Student: The target is the Vibrio phosphorelay protein LuxU: MKAVVNTDKIDELSRDIGEENLPMLFSIFIGELVDYAEALANGPTEQSEAEEQLKAISHSLKSSAASFGAERLCEFATRLDARYKTGEPINTDENRETMITCLHITKDEFIKLTE

The starting binder is a nanobody: EVQLVESGGGLVQPGGSLTLSCAASGFTFSTSNFAWYRQAPGKKRELVAYISSGGRTNYMDSVKGRFTISRDNAKNSVYLQMNSLRAEDTAVYYCAKPELSSGAALLSGDTYWGQGTLVTVSS

Where does it sit?

Tutor: The structures and binding effects here are all computed predictions, not measurements. Numbering runs sequentially along each chain, without an antibody scheme. The binder covers a helical face: its CDR2 meets the target's S27, I28, G31 and D35, while CDR3 reaches the target's I17, N21, L25, I28, E32 and S67. Framework residue L47 rests against target M24.

Student: In CDR2, Y50 lies against target I28. Should the Y50D variant bind worse than the start, our first baseline?

Tutor: Yes, it is predicted to bind far worse, and no reliable bound arrangement emerges. Replacing an aromatic ring with a charge beside a hydrophobic side chain is probably costly.

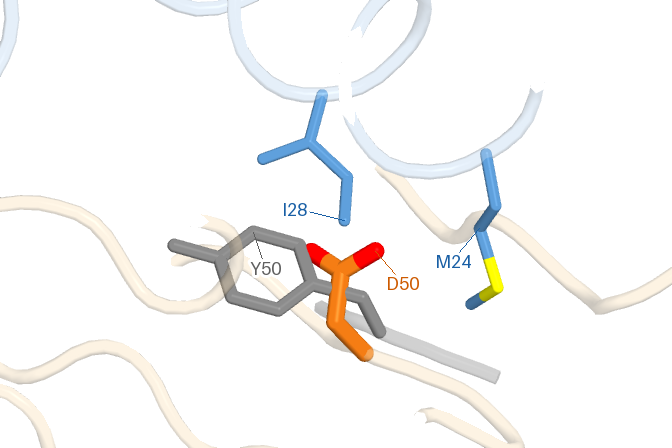
Y50D near target M24 and I28, with the old side chain gray, the new one orange and target residues blue. Dashes in these pictures mark polar contacts in a single prediction; the text counts only contacts that most of the models share.

Student: In CDR3, the backbone of G103 hydrogen-bonds to target S67. True or false: G103S would favor binding.

Tutor: True, by prediction, and it becomes the baseline. The binder shifts, and S103 bonds to target E32 through both backbone and hydroxyl. Binder S102 gains a bond to target S63 and binder A104 settles against target S63 and S64, though binder L107 leaves target N21. The serine likely anchors the loop on the carboxylate.

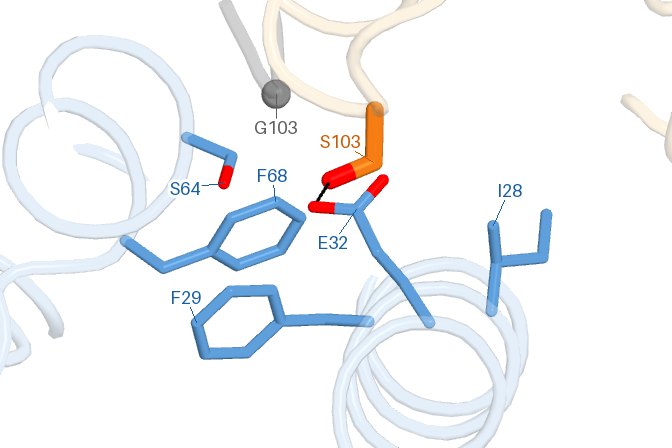
G103S near target E32, S64 and F68, with the old binder laid onto the new pose.

Student: Binder A104 now touches target S63 and S64. How would you rate A104N?

Tutor: Harmful, most likely, with weaker binding predicted. The asparagine finds no stable partner, and binder S102 and L107 lose their contacts with target S63 and S67, respectively. The space may suit only a small side chain.

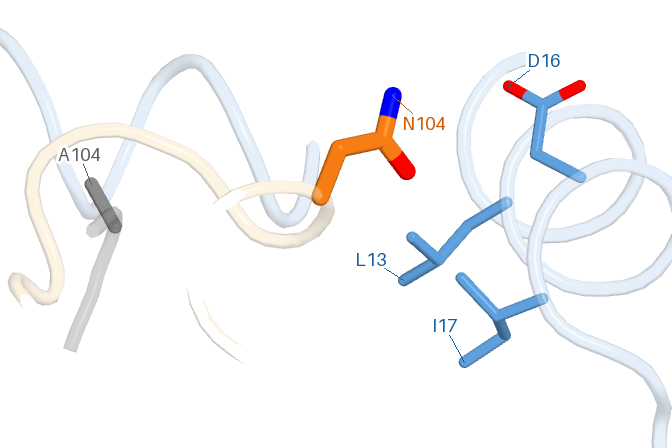
A104N near target L13, D16 and I17, with the old binder laid onto the new pose.

Student: In CDR2, N58 touches target M24 and I28 and hydrogen-bonds to the backbone and side chain of target S27. Does N58V compromise recognition?

Tutor: Yes, predicted recognition suffers. Valine touches the same residues, but its side chain cannot hydrogen-bond, which probably explains the decline. Binder S102 also loses its bond to target S63.

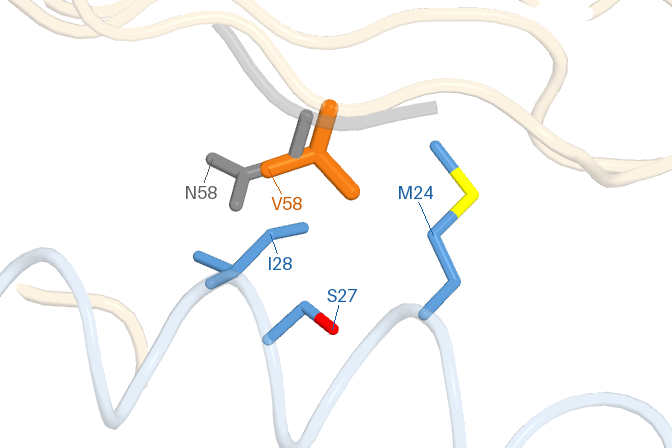
N58V beside target M24, S27 and I28.

Student: S52, also in CDR2, has no consistent target contact. Should the S52N variant bind worse than the baseline?

Tutor: No, it is expected to bind better, so the baseline is now G103S+S52N. N52 hydrogen-bonds to target D35, presumably because the longer amide spans a gap that serine cannot.

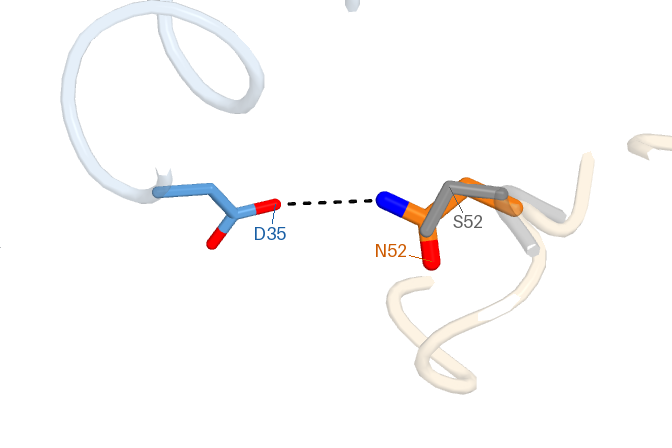
S52N beside target D35.

Student: Binder S103 holds target E32 through backbone and hydroxyl. True or false: going back with S103G would favor binding.

Tutor: False; it would disfavor binding in the model. The pose shifts, the glycine backbone returns to target S67, and binder A104 comes away from target S63 and S64. Binder L107 trades target S67 for N21. This supports the idea that the link to E32 positions the loop.

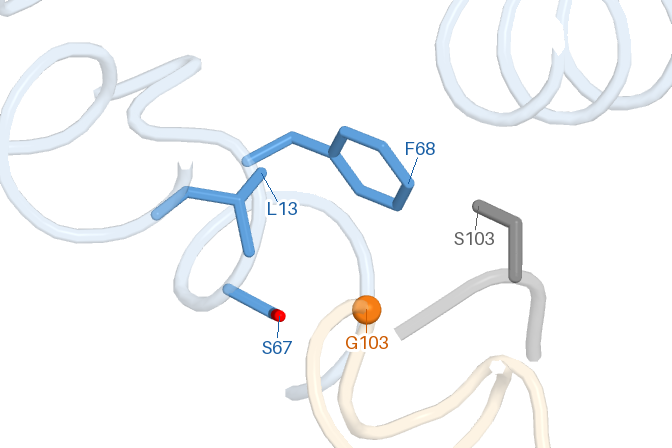
S103G near target L13, S67 and F68, with the old binder laid onto the new pose.

Student: Binder Y50 still rests on target I28. Rate Y50W for its effect on binding.

Tutor: Harmful, the prediction suggests. Tryptophan keeps that contact. Binder R56 gains a bond to the backbone of target G31 and binder S103 meets target F68, but binder L107 loses target L25. The larger ring may disturb the fit elsewhere.

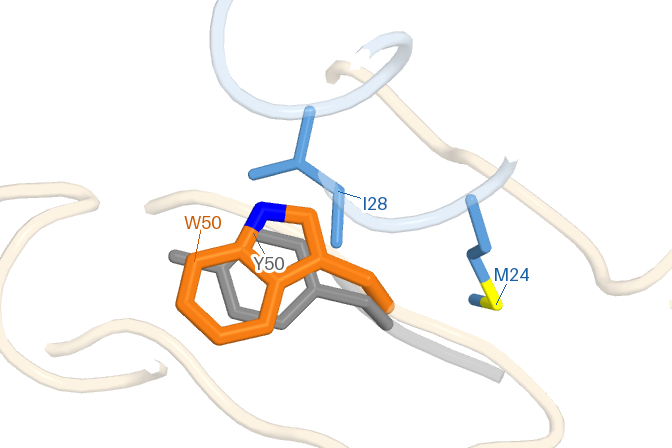
Y50W beside target M24 and I28.

Student: In CDR2, R56 lies against target G31 and forms a salt bridge with target D35. How does R56L fare against the baseline?

Tutor: It fares far worse in the prediction. Leucine only grazes D35, and binder N58 loses its bonds to target S27. New packing elsewhere, on target M24, L25 and F68, apparently cannot replace the charge pair and those bonds.

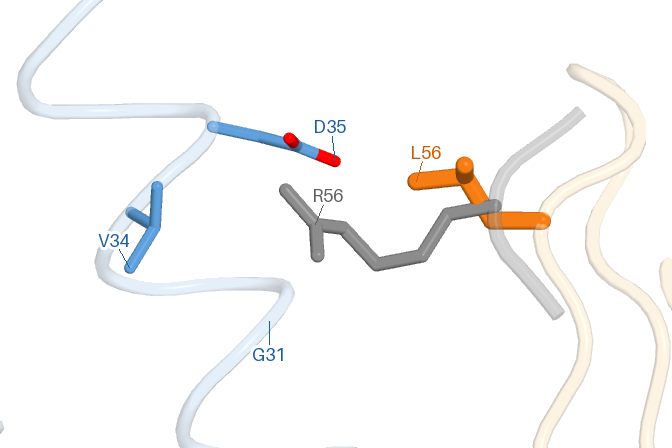
R56L near target G31, V34 and D35.

Student: In CDR3, L106 nestles against target L25 and I28. Does L106Q compromise recognition?

Tutor: Yes, modelled recognition is compromised. Glutamine makes no lasting contact and the binder shifts. Its S103 releases target E32 and its A104 leaves target S63, while the backbones of framework R45 and L47 bond to target N21. A polar amide probably suits this hydrophobic patch poorly.

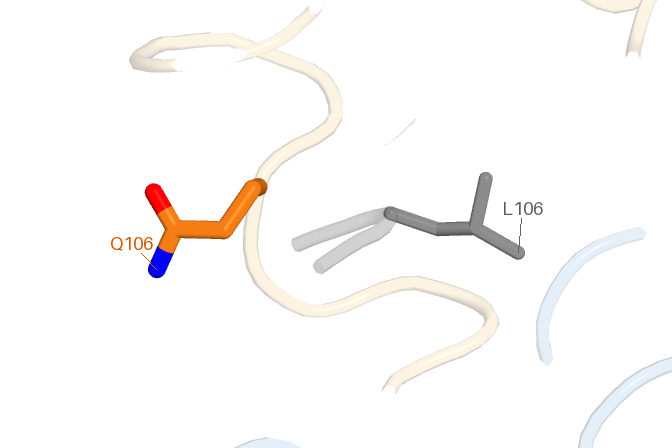
L106Q, with the old binder laid onto the new pose and no target residue close enough to draw.

Student: Return to binder R56, with its contact on target G31 and salt bridge to D35. Should the R56Y variant bind worse than the baseline?

Tutor: Yes, far worse, as computed. Tyrosine merely brushes target S27, and binder N58 loses its bond to that residue's backbone, although binder S103 gains target F68. Since leucine and tyrosine both fall well short, arginine's charge and reach are probably what matter.

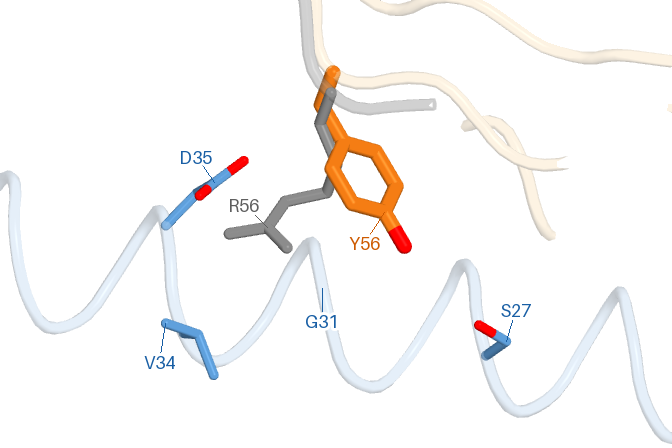
R56Y near target S27, G31, V34 and D35.

Student: In CDR3, S101 only skims target E32. True or false: S101P would favor binding.

Tutor: False; predicted binding is about the same, so serine stays. Proline has the same marginal contact, and the loop seems to tolerate its rigidity.

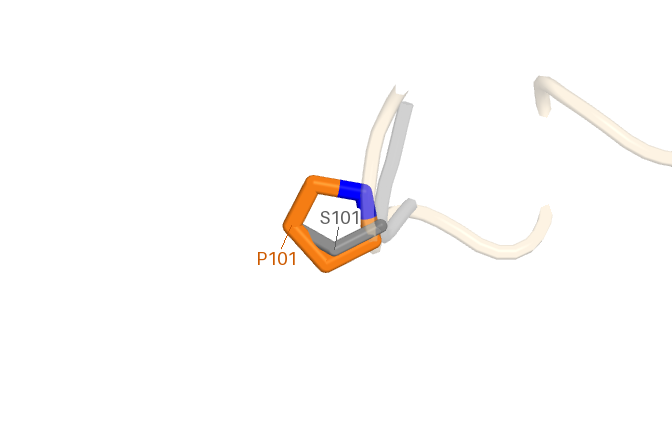
S101P, with no target residue close enough to draw.

Student: T111, late in CDR3, has no regular contact with the target. How does T111L rate?

Tutor: Beneficial, according to the prediction, making the baseline G103S+S52N+T111L. Leucine has no regular target contact either, so the contacts do not explain the gain.

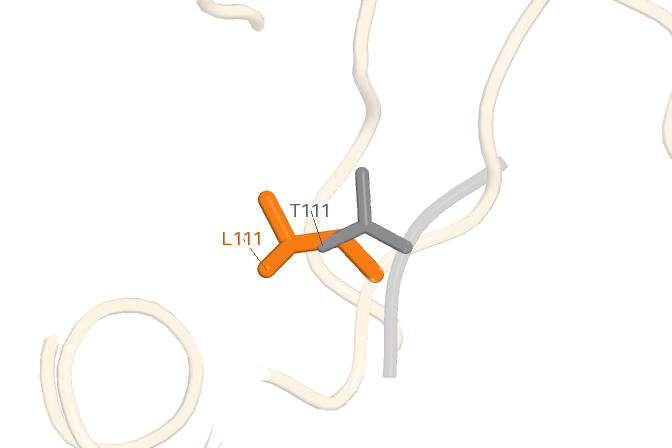
T111L, with no target residue near enough to show.

Student: Binder S103 still bonds to target E32 by backbone and hydroxyl. Briefly, how does the S103A variant fare?

Tutor: It is predicted to fare worse. Alanine keeps the backbone bond and touches target F29 and F68, and the binder gains contacts with target N21, M24 and L25. However, binder S102 loses its bonds to target S60 and S63, and binder N58 its bond to the backbone of target S27. The missing hydroxyl probably matters both for E32 and for the surrounding polar network.

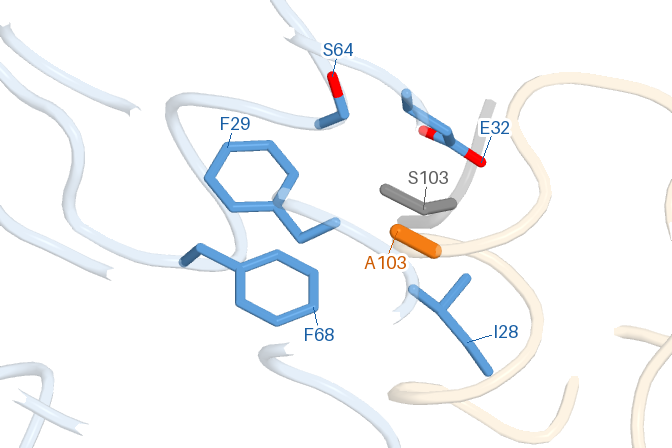
S103A near target F29, E32 and F68.

Student: Does S103I, which puts a larger side chain in place of that same E32-bound serine, compromise recognition?

Tutor: Yes, recognition is expected to weaken. Isoleucine presses against target I28, F29, E32 and F68, but the hydrogen bonds to E32 disappear and binder A104 loses target S64. Hydrophobic contact seems a poor exchange for polar anchoring here.

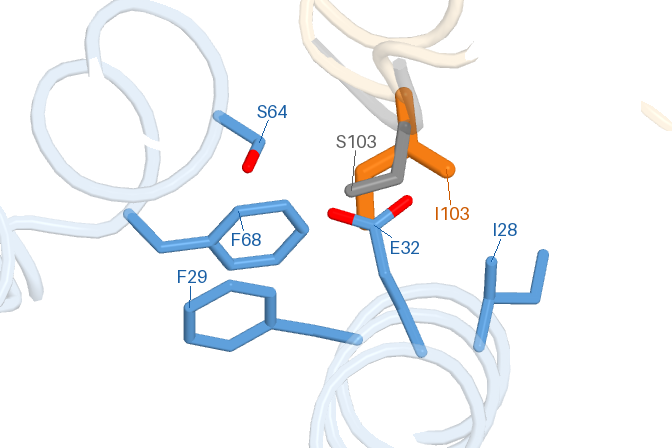
S103I near target I28, F29, E32, S64 and F68.

Student: In CDR2, Y59 makes only glancing contact with target M24. Should the Y59M variant bind worse than the baseline?

Tutor: No, it is predicted to bind about the same, and the edit is not carried forward. Methionine also just grazes M24, suggesting a peripheral position.

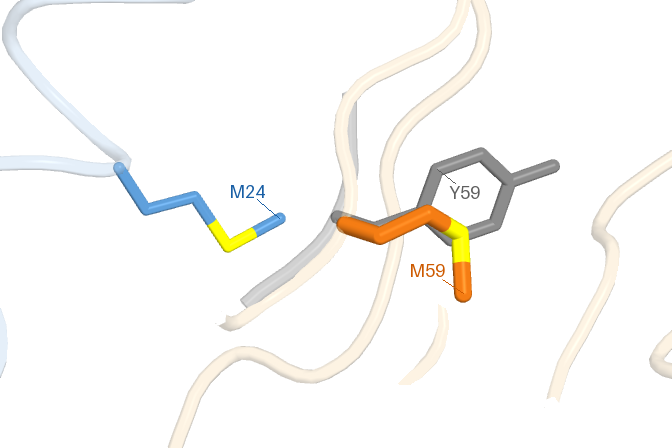
Y59M near target M24.

Student: Binder Y50 leans on target I28. True or false: Y50N would favor binding.

Tutor: False; it is computed to disfavor binding. Asparagine still touches I28, but binder N58 swaps its bonds to target S27 for packing against M24 and S27, and binder S102 loses its bond to target S63. Taken with aspartate and tryptophan, this suggests that tyrosine's size and ring fit the space well.

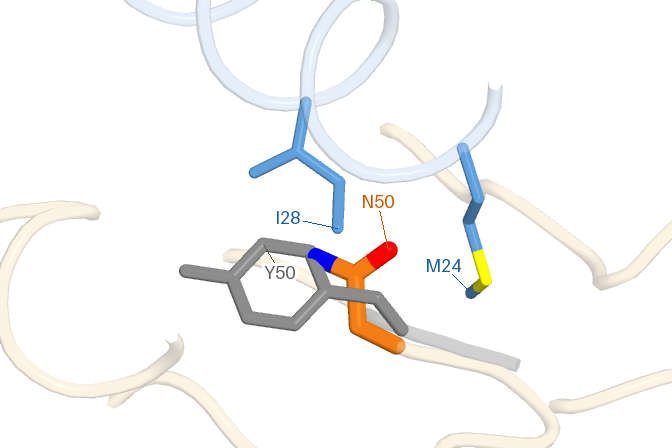
Y50N beside target M24 and I28.

Student: In CDR3, S102 hydrogen-bonds to target S63 and to the backbones of target S60 and S64. Rate S102T.

Tutor: Neutral, most likely, going by the prediction, so the baseline stands. Threonine keeps the S63 bond and rests against S60 without the backbone bonds, while binder S103 gains target F68. The added packing may offset the loss.

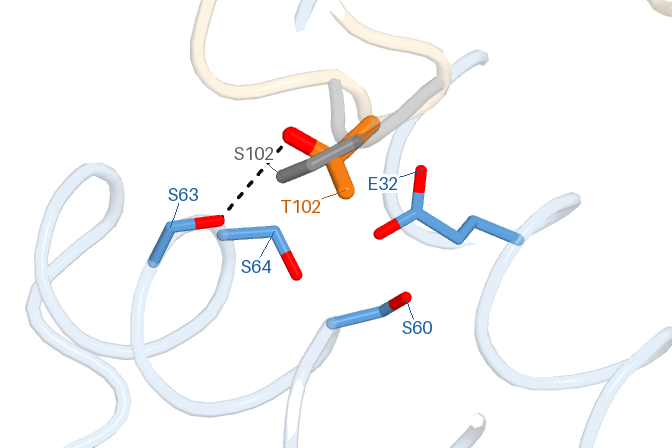
S102T near target E32, S60, S63 and S64.

Student: Which design comes out best overall?

Tutor: G103S+S52N+T111L, which has a confidently modelled interface and is predicted to bind far better than the start. Its sequence is: EVQLVESGGGLVQPGGSLTLSCAASGFTFSTSNFAWYRQAPGKKRELVAYINSGGRTNYMDSVKGRFTISRDNAKNSVYLQMNSLRAEDTAVYYCAKPELSSSAALLSGDLYWGQGTLVTVSS

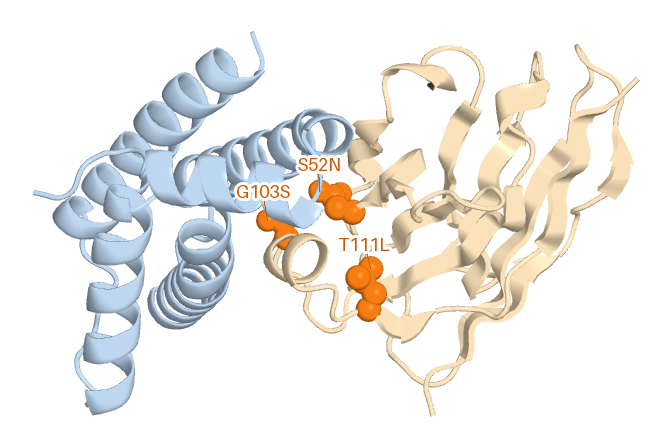
The whole final complex, with the target pale blue, the binder pale orange and the side chains changed by G103S+S52N+T111L as orange spheres.

Student: What does this target want from a binder?

Tutor: The predictions favor polar anchors around a hydrophobic center. In CDR2, they favor the long, positive R56 and the amide of N52 at target D35, the amide of N58 at target S27, and the ring of Y50 on target I28. In CDR3, they favor serine at 103 for target E32, a small hydroxyl-bearing residue at 102 for target S63, and a compact A104 against target S63 and S64.

The binder's leucines supply hydrophobic cover: L47 on target M24, L106 on target L25 and I28, and L107 on target L13, I17, L25, S67 and F68, though of these only L106 is probed by an edit. Leucine at binder position 111 is favored for no evident reason, while 59 and 101 tolerate the edits tried.

Above all, the predictions argue against losing the binder's R56 salt bridge or putting aspartate at 50. They also disfavor resizing Y50, enlarging A104, making L106 polar, and trading the hydrogen bonds of N58 or S103 for hydrophobic contact.